# Changing a minibinder against a tail fiber assembly protein

The target is a tail fiber assembly protein.

Target sequence: MKIYRRKADFMYLMKFDEEGQKISAVPQALANDWGGEEKLKSEGYIEISDEDWNYYTGNMGDGDNGTGYIRDSETGKPISAPARVITLEERANVLKSEYEANVKAIDEAIQIAKNNGDTEYVTELQQERQNILDEYAKKLEELTNA

Starting binder sequence: SEQLKALEKELQEKIEAVRKLEEELKKLQKKLAELEESDEADSPDTQNKIMNVKYEIQKVEDKLRIAAFPLRILYRHVMHMAAKAAQ

Predicted structure:
């Protein structure tokens, strides 16, 4: 294995998704341990300078939007990843996670109350469980009808 | 009882988890204020950073909302069991 002394000659083989996000990186000097450069290039890896590699790994900060860097398919150069916006899918996933956490918590409480024979408390918890279901259905309807 | 002690330990763990999220939220809110008070606040780059910090704030607020009911119901259960044990 050769060790490069100059930073400008030090290269990586990197693979990106269709949005320009880094998937994998192999130092070029180590490519033979991964089956060689020709194999990696046939699998979609491309040569990336050490300078550009520093952007994709966060060594040059988090970019203009705080979201890191992606590869611009038109120039091949690092650009700031776009600012994130909250998608409908992300909002729905949060509602689902909240619902699941609430049901798990109330079901655990109900089971403990049943094991203790506390039938009045079980009834109270079951009413709150119904409120959880109703609230989730309402919030999901509001999200999808907005 | 051993069951009550186990629930009290779980309650303390949930309280600590929420406290850590609240500390993270405070850090993000301070970062947002600094960006909004910056001389470059009107620049497109600063506005994009503001938008990303607001996104991160929303993520932490969502985690706090997800944790809120489990903590509240566990606390109520602990208090209920403690009251029953005192009878």
């Amino acid at each position: 294995m050769k060790i490069y002394r100059r930073k400008a000659d030090f290269m990586y083989l990197m693979k990106f998704d269709e949005e320009g996000q880094k998937i994998s990186a192999v130092p070029q000097a180590l490519a033979n341990d991964w089956g060689g450069e020709e194999k990696l290039k046939s699998e979609g890896y491309i040569e990336i300078s050490d300078e550009d590699w520093n952007y994709y790994t966060g060594n040059m900060g988090d970019g203009d939007n705080g979201t890191g860097y992606i590869r611009d398919s038109e120039t091949g150069k690092p650009i700031s990843a776009p600012a994130r916006v909250i998608t409908l899918e992300e909002r729905a996933n949060v509602l689902k996670s909240e619902y699941e956490a609430n049901v798990k918590a109330i079901d655990e409480a109900i089971q403990i109350a049943k094991n203790n024979g506390d039938t009045e408390y079980v009834t109270e918890l079951q009413q709150e469980r119904q409120n959880i279901l109703d609230e989730y259905a309402k919030k999901l309807e509001e999200l999808t009808n907005a | 009882s051993e069951q009550l002690k186990a629930l009290e330990k779980e309650l303390q763990e949930k309280i600590e988890a929420v406290r850590k999220l609240e500390e993270e939220l405070k850090k993000l809110q301070k970062k947002l204020a600094e960006l909004e008070e910056s001389d470059e606040a009107d620049s497109p780059d600063t506005q994009n950073k503001i938008m990303n910090v607001k996104y991160e704030i929303q993520k932490v607020e969502d985690k706090l909302r997800i944790a809120a009911f489990p903590l509240r119901i566990l606390y109520r259960h602990v208090m209920h069991m403690a009251a029953k044990a005192a009878q």

Every structure here is computed, and every effect on binding is judged from the modelled interface rather than measured.

## Round 1: K84E

Lys84, near the end of the binder's second helix, grazes the target's Asp118. Replacing it with glutamate reduces predicted binding, and the variant cannot be placed reliably on the target. Repulsion between the two acidic side chains is a likely cause. The starting design stays.

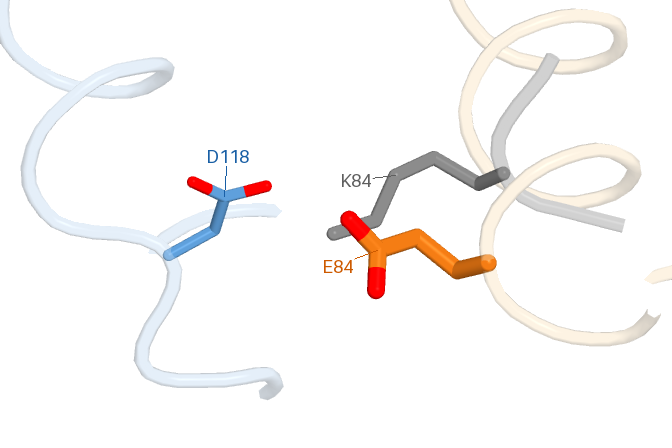
K84E beside target Asp118, with the old side chain gray, the new one orange and the target blue. Throughout, dashed lines are the polar contacts of just the one model drawn; the text goes by what most predictions agree on, which may be fewer bonds.

## Round 2: E56D

Binder Glu56, on the second helix, has no lasting contact with the target. Aspartate keeps its charge on a shorter side chain. Predicted binding improves, making this the best design so far. Asp56 has no steady partner either, so the contacts do not explain the gain.

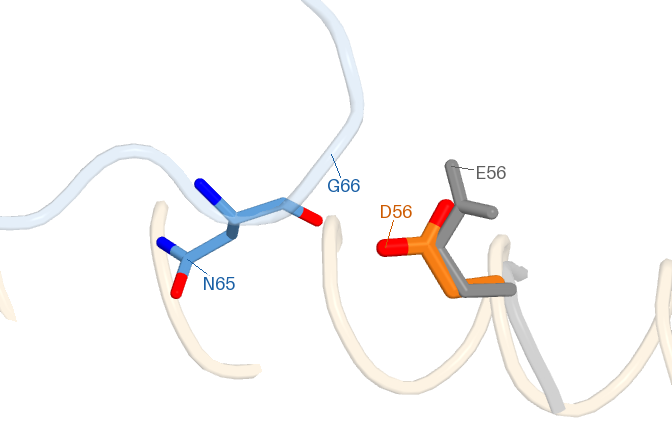
E56D with target Asn65 and Gly66.

## Round 3: K31M

Methionine replaces Lys31, a residue of the binder's first helix that does not engage the target. Predicted binding is essentially unchanged. Met31 also stays clear of the interface, which probably explains why losing the charge matters little. Lys31 is retained.

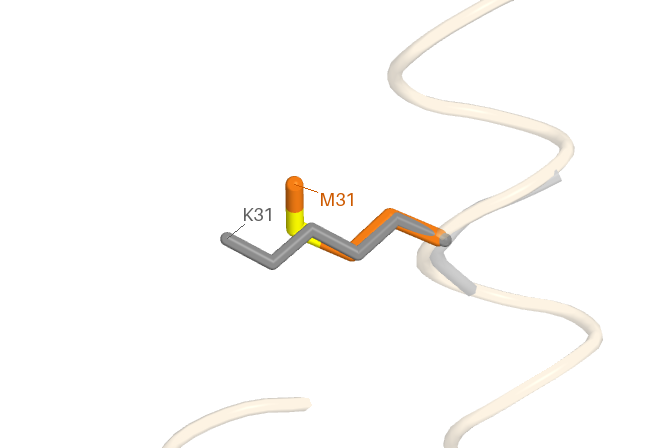
K31M, with no target residue close enough to draw.

## Round 4: D62H

Asp62, midway along the binder's second helix, rests against target Val94. With histidine here, predicted binding is sharply reduced and no dependable binding arrangement emerges. The ring may be too bulky for the space, or the lost negative charge may matter. The change is dropped.

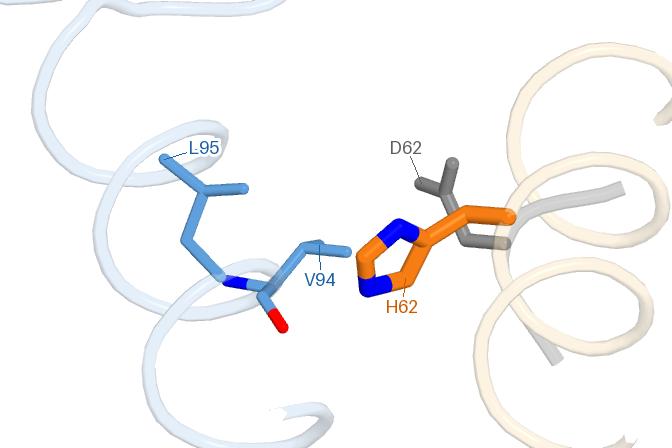
D62H overlaid on the earlier pose, with target Val94 and Leu95.

## Round 5: N52V+Q58L+D62N

Three residues of the binder's second helix change together. Asn52 brushes the target's Thr67, Ala83 and Arg84, while Gln58 lies against target Ile86 and Asp62 against target Val94.

Predicted binding falls steeply, leaving the binder's placement uncertain, and the set is discarded. Losing polar groups at 52 and 58 or the charge at 62 could each contribute, but their effects cannot be separated.

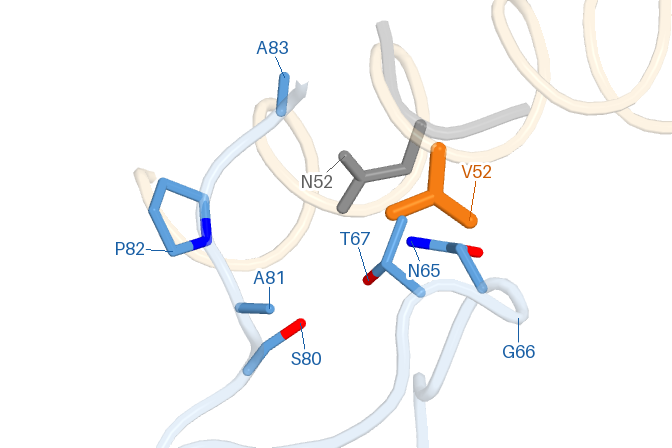
N52V overlaid on the earlier pose, with target Asn65 to Thr67 and Ser80 to Ala83.

## Round 6: N52E

Binder Asn52, in light contact with target loop residues Thr67, Ala83 and Arg84, now changes alone to glutamate. The result is reduced predicted binding, so asparagine stays. Glu52 finds no steady partner, the binder shifts, and its Met51 meets target Thr67. A longer, charged side chain seems to fit these loops less well than a small amide.

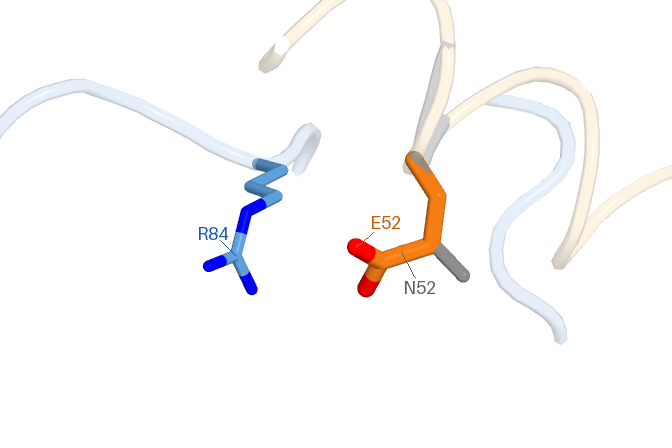
N52E with target Arg84.

## Round 7: N52M

Methionine, flexible and nonpolar, takes the place of the same Asn52 beside target Thr67, Ala83 and Arg84. Predicted binding is reduced, and the change is not kept.

Met52 makes no lasting contact. Binder Lys84 gains a salt bridge to target Asp118, but binder Met51 leaves target Ala83 and binder Arg65 loses its salt bridge to target Glu98. Together with the glutamate result, this suggests that asparagine's compact, polar shape suits the site.

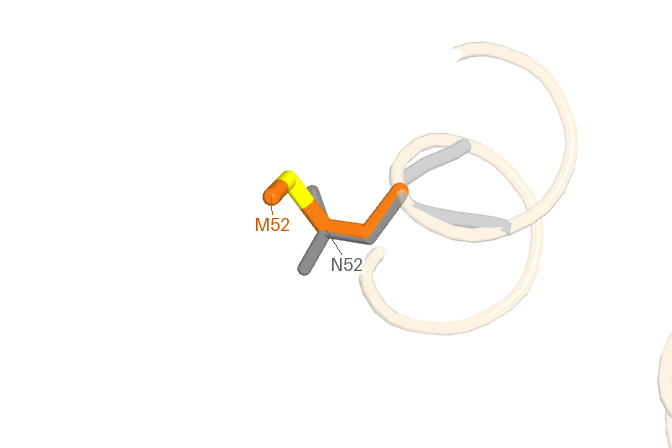
N52M, with no target residue within drawing range.

## Round 8: N52F+D56E+M81H

On the binder's second helix, Asn52 skims the target loops, Asp56 has no steady partner, and Met81 lightly meets target Ile112 and Asn116. Changing all three greatly reduces predicted binding, and the modelled complex is too uncertain to interpret.

The set reverses the helpful E56D and puts a large ring where longer side chains have already fared poorly. Both may contribute, while the role of M81H is unknown. None is carried forward.

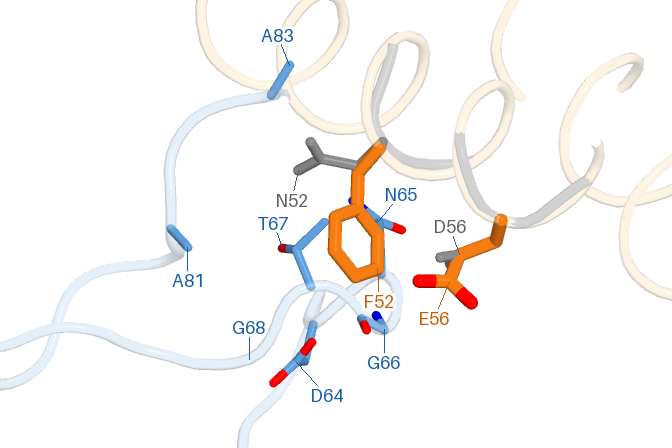
N52F+D56E overlaid on the earlier pose, with target Asp64 to Gly68, Ala81 and Ala83.

## Round 9: K31F+M51F+Q58W

Aromatic rings replace three binder residues: Lys31, away from the interface; Met51, against target Ala83; and Gln58, against target Ile86. A large reduction in predicted binding follows, and the set is dropped.

Phe31 remains unengaged, Phe51 meets target Arg84 and Val85, and Trp58 spans target Ile86, Glu90 and Val94. The binder shifts, gaining contacts further along its helix while its Tyr55 loses target Arg84. The added bulk may push it out of a better fit, despite the new contacts.

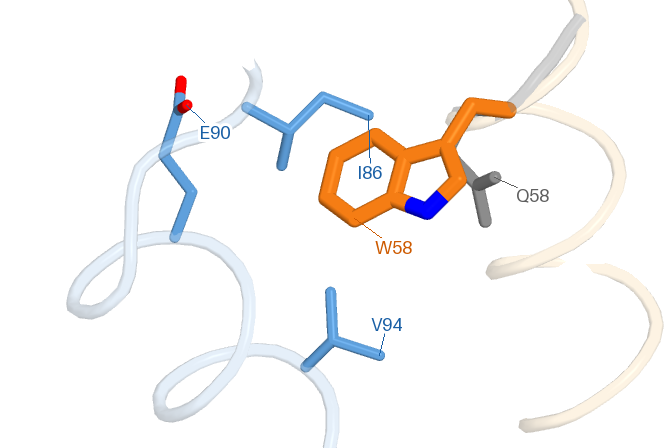
Q58W with target Ile86, Glu90 and Val94.

## Round 10: R65Q

Arg65, on the binder's second helix, lies against target Glu98 and forms a salt bridge with it. Glutamine is shorter and neutral. Predicted binding improves greatly, and R65Q joins E56D in the best design so far.

Gln65 still lies against Glu98 and now hydrogen-bonds to it, although binder Met51 loosens from target Ala83. The smaller amide may fit between the helices more comfortably while still giving the acid a polar partner.

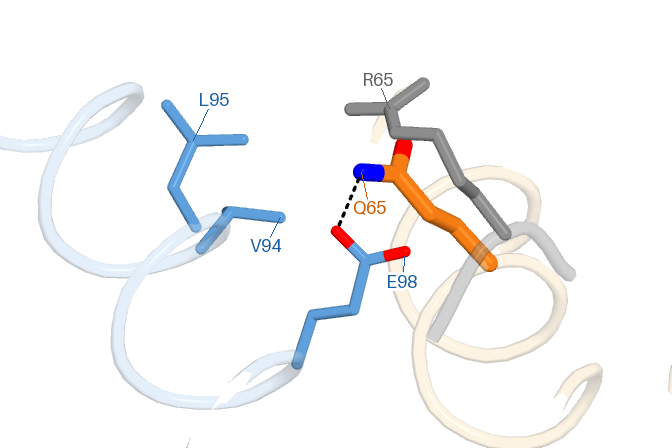
R65Q with target Val94, Leu95 and Glu98.

## Round 11: V53Q+R76G+K84R

Along the binder's second helix, Val53 has no regular partner, Arg76 forms a salt bridge with target Glu124, and Lys84 grazes target Asp118. Changing them together leaves predicted binding about level, so the set is not kept.

Gln53 stays free. Gly76 loses the bridge and only brushes target Tyr121, whereas Arg84 gains a bridge to Asp118. Binder Leu7 also parts from target Ile112. Gains and losses may cancel, or each may be small.

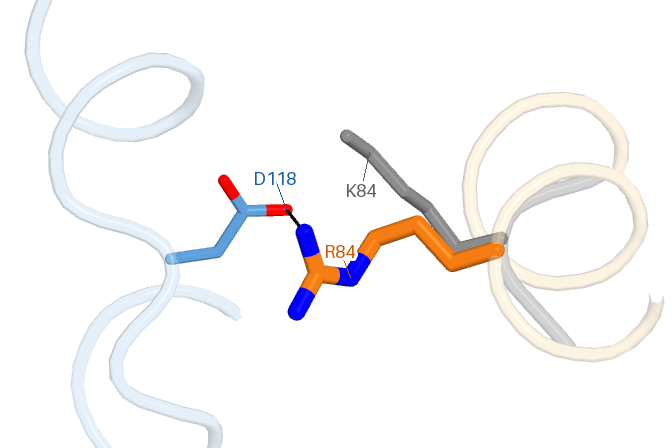
K84R with target Asp118.

## Round 12: V53I

Binder Val53, lacking any steady target contact, grows by one carbon to isoleucine. There is no appreciable change in predicted binding. Ile53 does not engage the target either, which probably explains the result, though binder Asn52 slips off target Ala83. Valine stays.

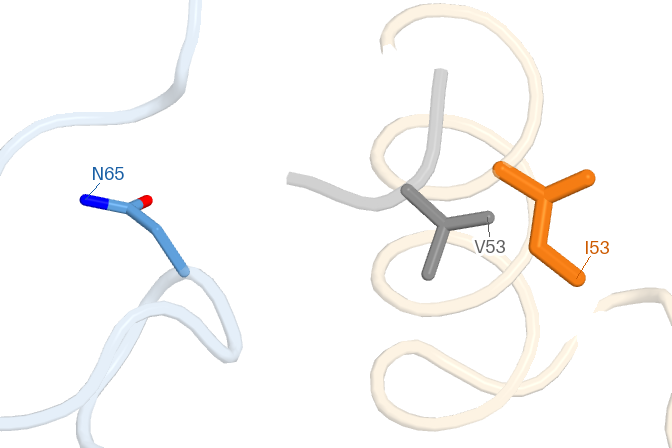
V53I with target Asn65.

## Round 13: I66T

Ile66, on the binder's second helix, nestles against Ser97 and Glu98 of a target helix. Threonine is also branched, but smaller and polar. Predicted binding is severely reduced, with no trustworthy placement of the binder. Isoleucine is kept, and its nonpolar bulk probably helps seat one helix against the other.

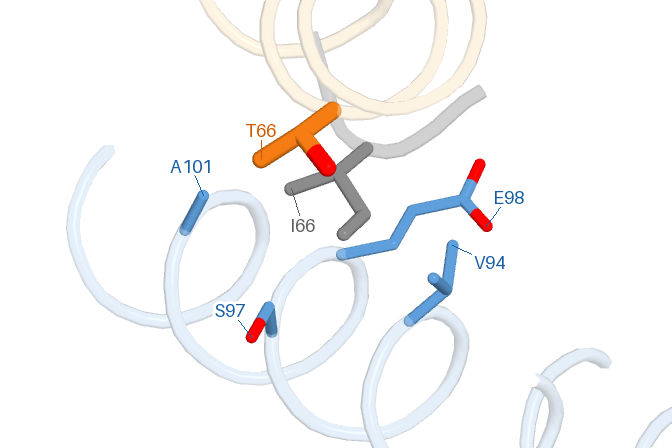
I66T with target Val94, Ser97, Glu98 and Ala101.

## Round 14: N48H

Asn48, early in the binder's second helix, hydrogen-bonds to the backbone of target Ser80 and contacts both that residue and Pro82. With histidine, predicted binding holds steady.

His48 lies against target Asn65 and Gly66 instead, while binder Asn52 trades target Ala83 for a hydrogen bond to the Gly66 backbone. One set of loop contacts apparently substitutes for another. The change is not adopted.

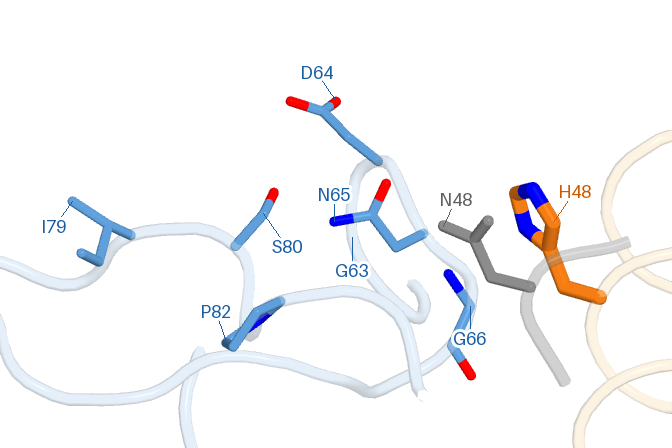
N48H with target Gly63 to Gly66, Ile79, Ser80 and Pro82.

## Round 15: Q3E

Gln3, at the start of the binder's first helix, just reaches target Ile112 and Asn116. Making it glutamate leaves predicted binding much the same. Glu3 keeps those glancing contacts, suggesting that this edge position tolerates a charge. Gln3 remains.

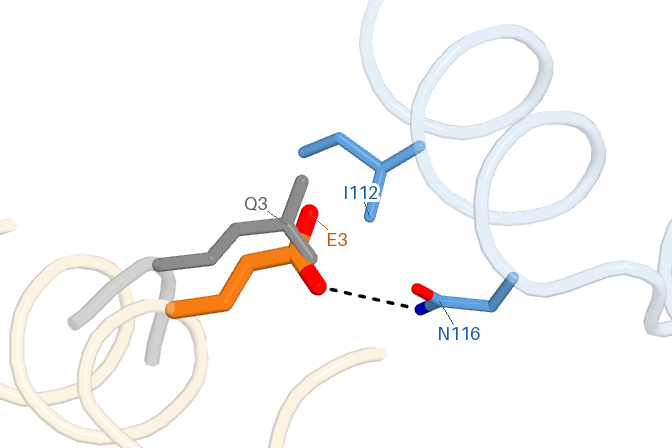
Q3E with target Ile112 and Asn116.

## Round 16: Y55N

Tyr55, on the binder's second helix, spreads across target Ala83, Arg84 and Ile86. Swapping it for asparagine reduces predicted binding. Asn55 only skims Arg84, and binder Asn52 loses target Ala83. The broad ring likely covers this loop in a way a small amide cannot, and tyrosine is retained.

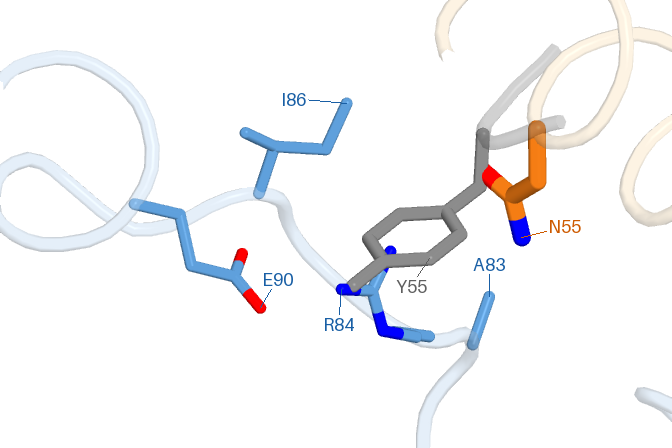
Y55N with target Ala83, Arg84, Ile86 and Glu90.

## Round 17: M51Q+F69L+H77L

All three sites lie on the binder's second helix. Met51 now only grazes target Ala83. Phe69 contacts target Asn102, Ile106, Glu128 and Ile132, and His77 contacts target Ala109, Ile112 and Tyr121. Predicted binding is improved, and the whole set is kept.

Gln51 settles against Ala83, Leu69 retains Asn102 and Ile132, and Leu77 retains Ala109 and Ile112. Elsewhere, binder Pro70 reaches target Asn102, binder Arg76 forms a salt bridge with target Glu128, and binder Met81 rests on target Ile112. Leucines may suit these largely nonpolar patches and let their neighbors approach, but no single change can be credited.

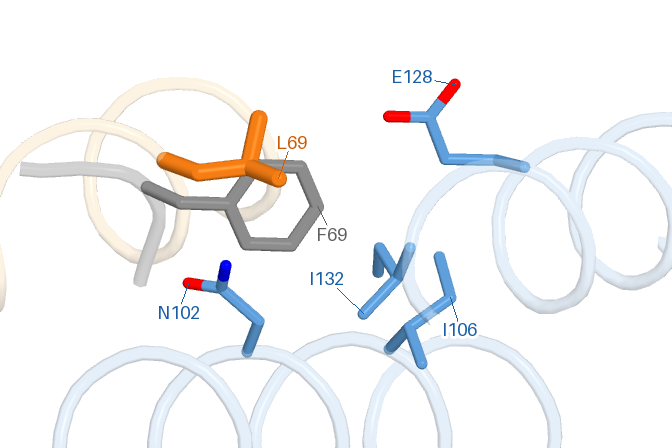
F69L with target Asn102, Ile106, Glu128 and Ile132.

## The final design

The best design overall carries M51Q+E56D+R65Q+F69L+H77L. Its predicted binding is greatly improved over the start, and its interface is modelled with confidence.

Final binder sequence: SEQLKALEKELQEKIEAVRKLEEELKKLQKKLAELEESDEADSPDTQNKIQNVKYDIQKVEDKLQIAALPLRILYRLVMHMAAKAAQ

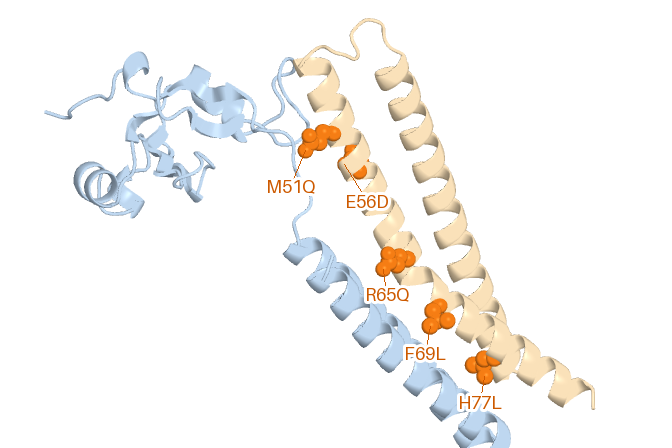
The final complex, with the target pale blue, the binder pale orange and side chains that differ from the start as orange spheres.

## What this target wants from a binder

The predictions favor an interface carried by the binder's second helix, running from the target's loops along its helical surface.

At the loops, they favor a small amide at binder position 52 and a broad ring, tyrosine, at 55. In the middle, they favor Asp62 against target Val94, nonpolar Ile66 against target Ser97 and Glu98, and a neutral hydrogen-bonding glutamine at 65, even over an arginine that forms a salt bridge. Aspartate is preferred to glutamate at 56, for reasons the contacts do not reveal.

Further along, binder Leu69, Pro70, Ile73, Leu77 and Met81 cover a target surface rich in alanine and isoleucine, while binder Arg76 and His80 pair with target Glu128 and Asp118. Nonpolar side chains bordered by polar partners appear to suit this stretch, though none of these positions is tested alone.

The predictions argue against longer side chains at binder position 52, a small polar residue at 55 or 66, histidine at 62, glutamate at 84, and the combined aromatic changes at 31, 51 and 58. Positions 3, 31, 48 and 53 tolerate the single changes tried, with no predicted gain.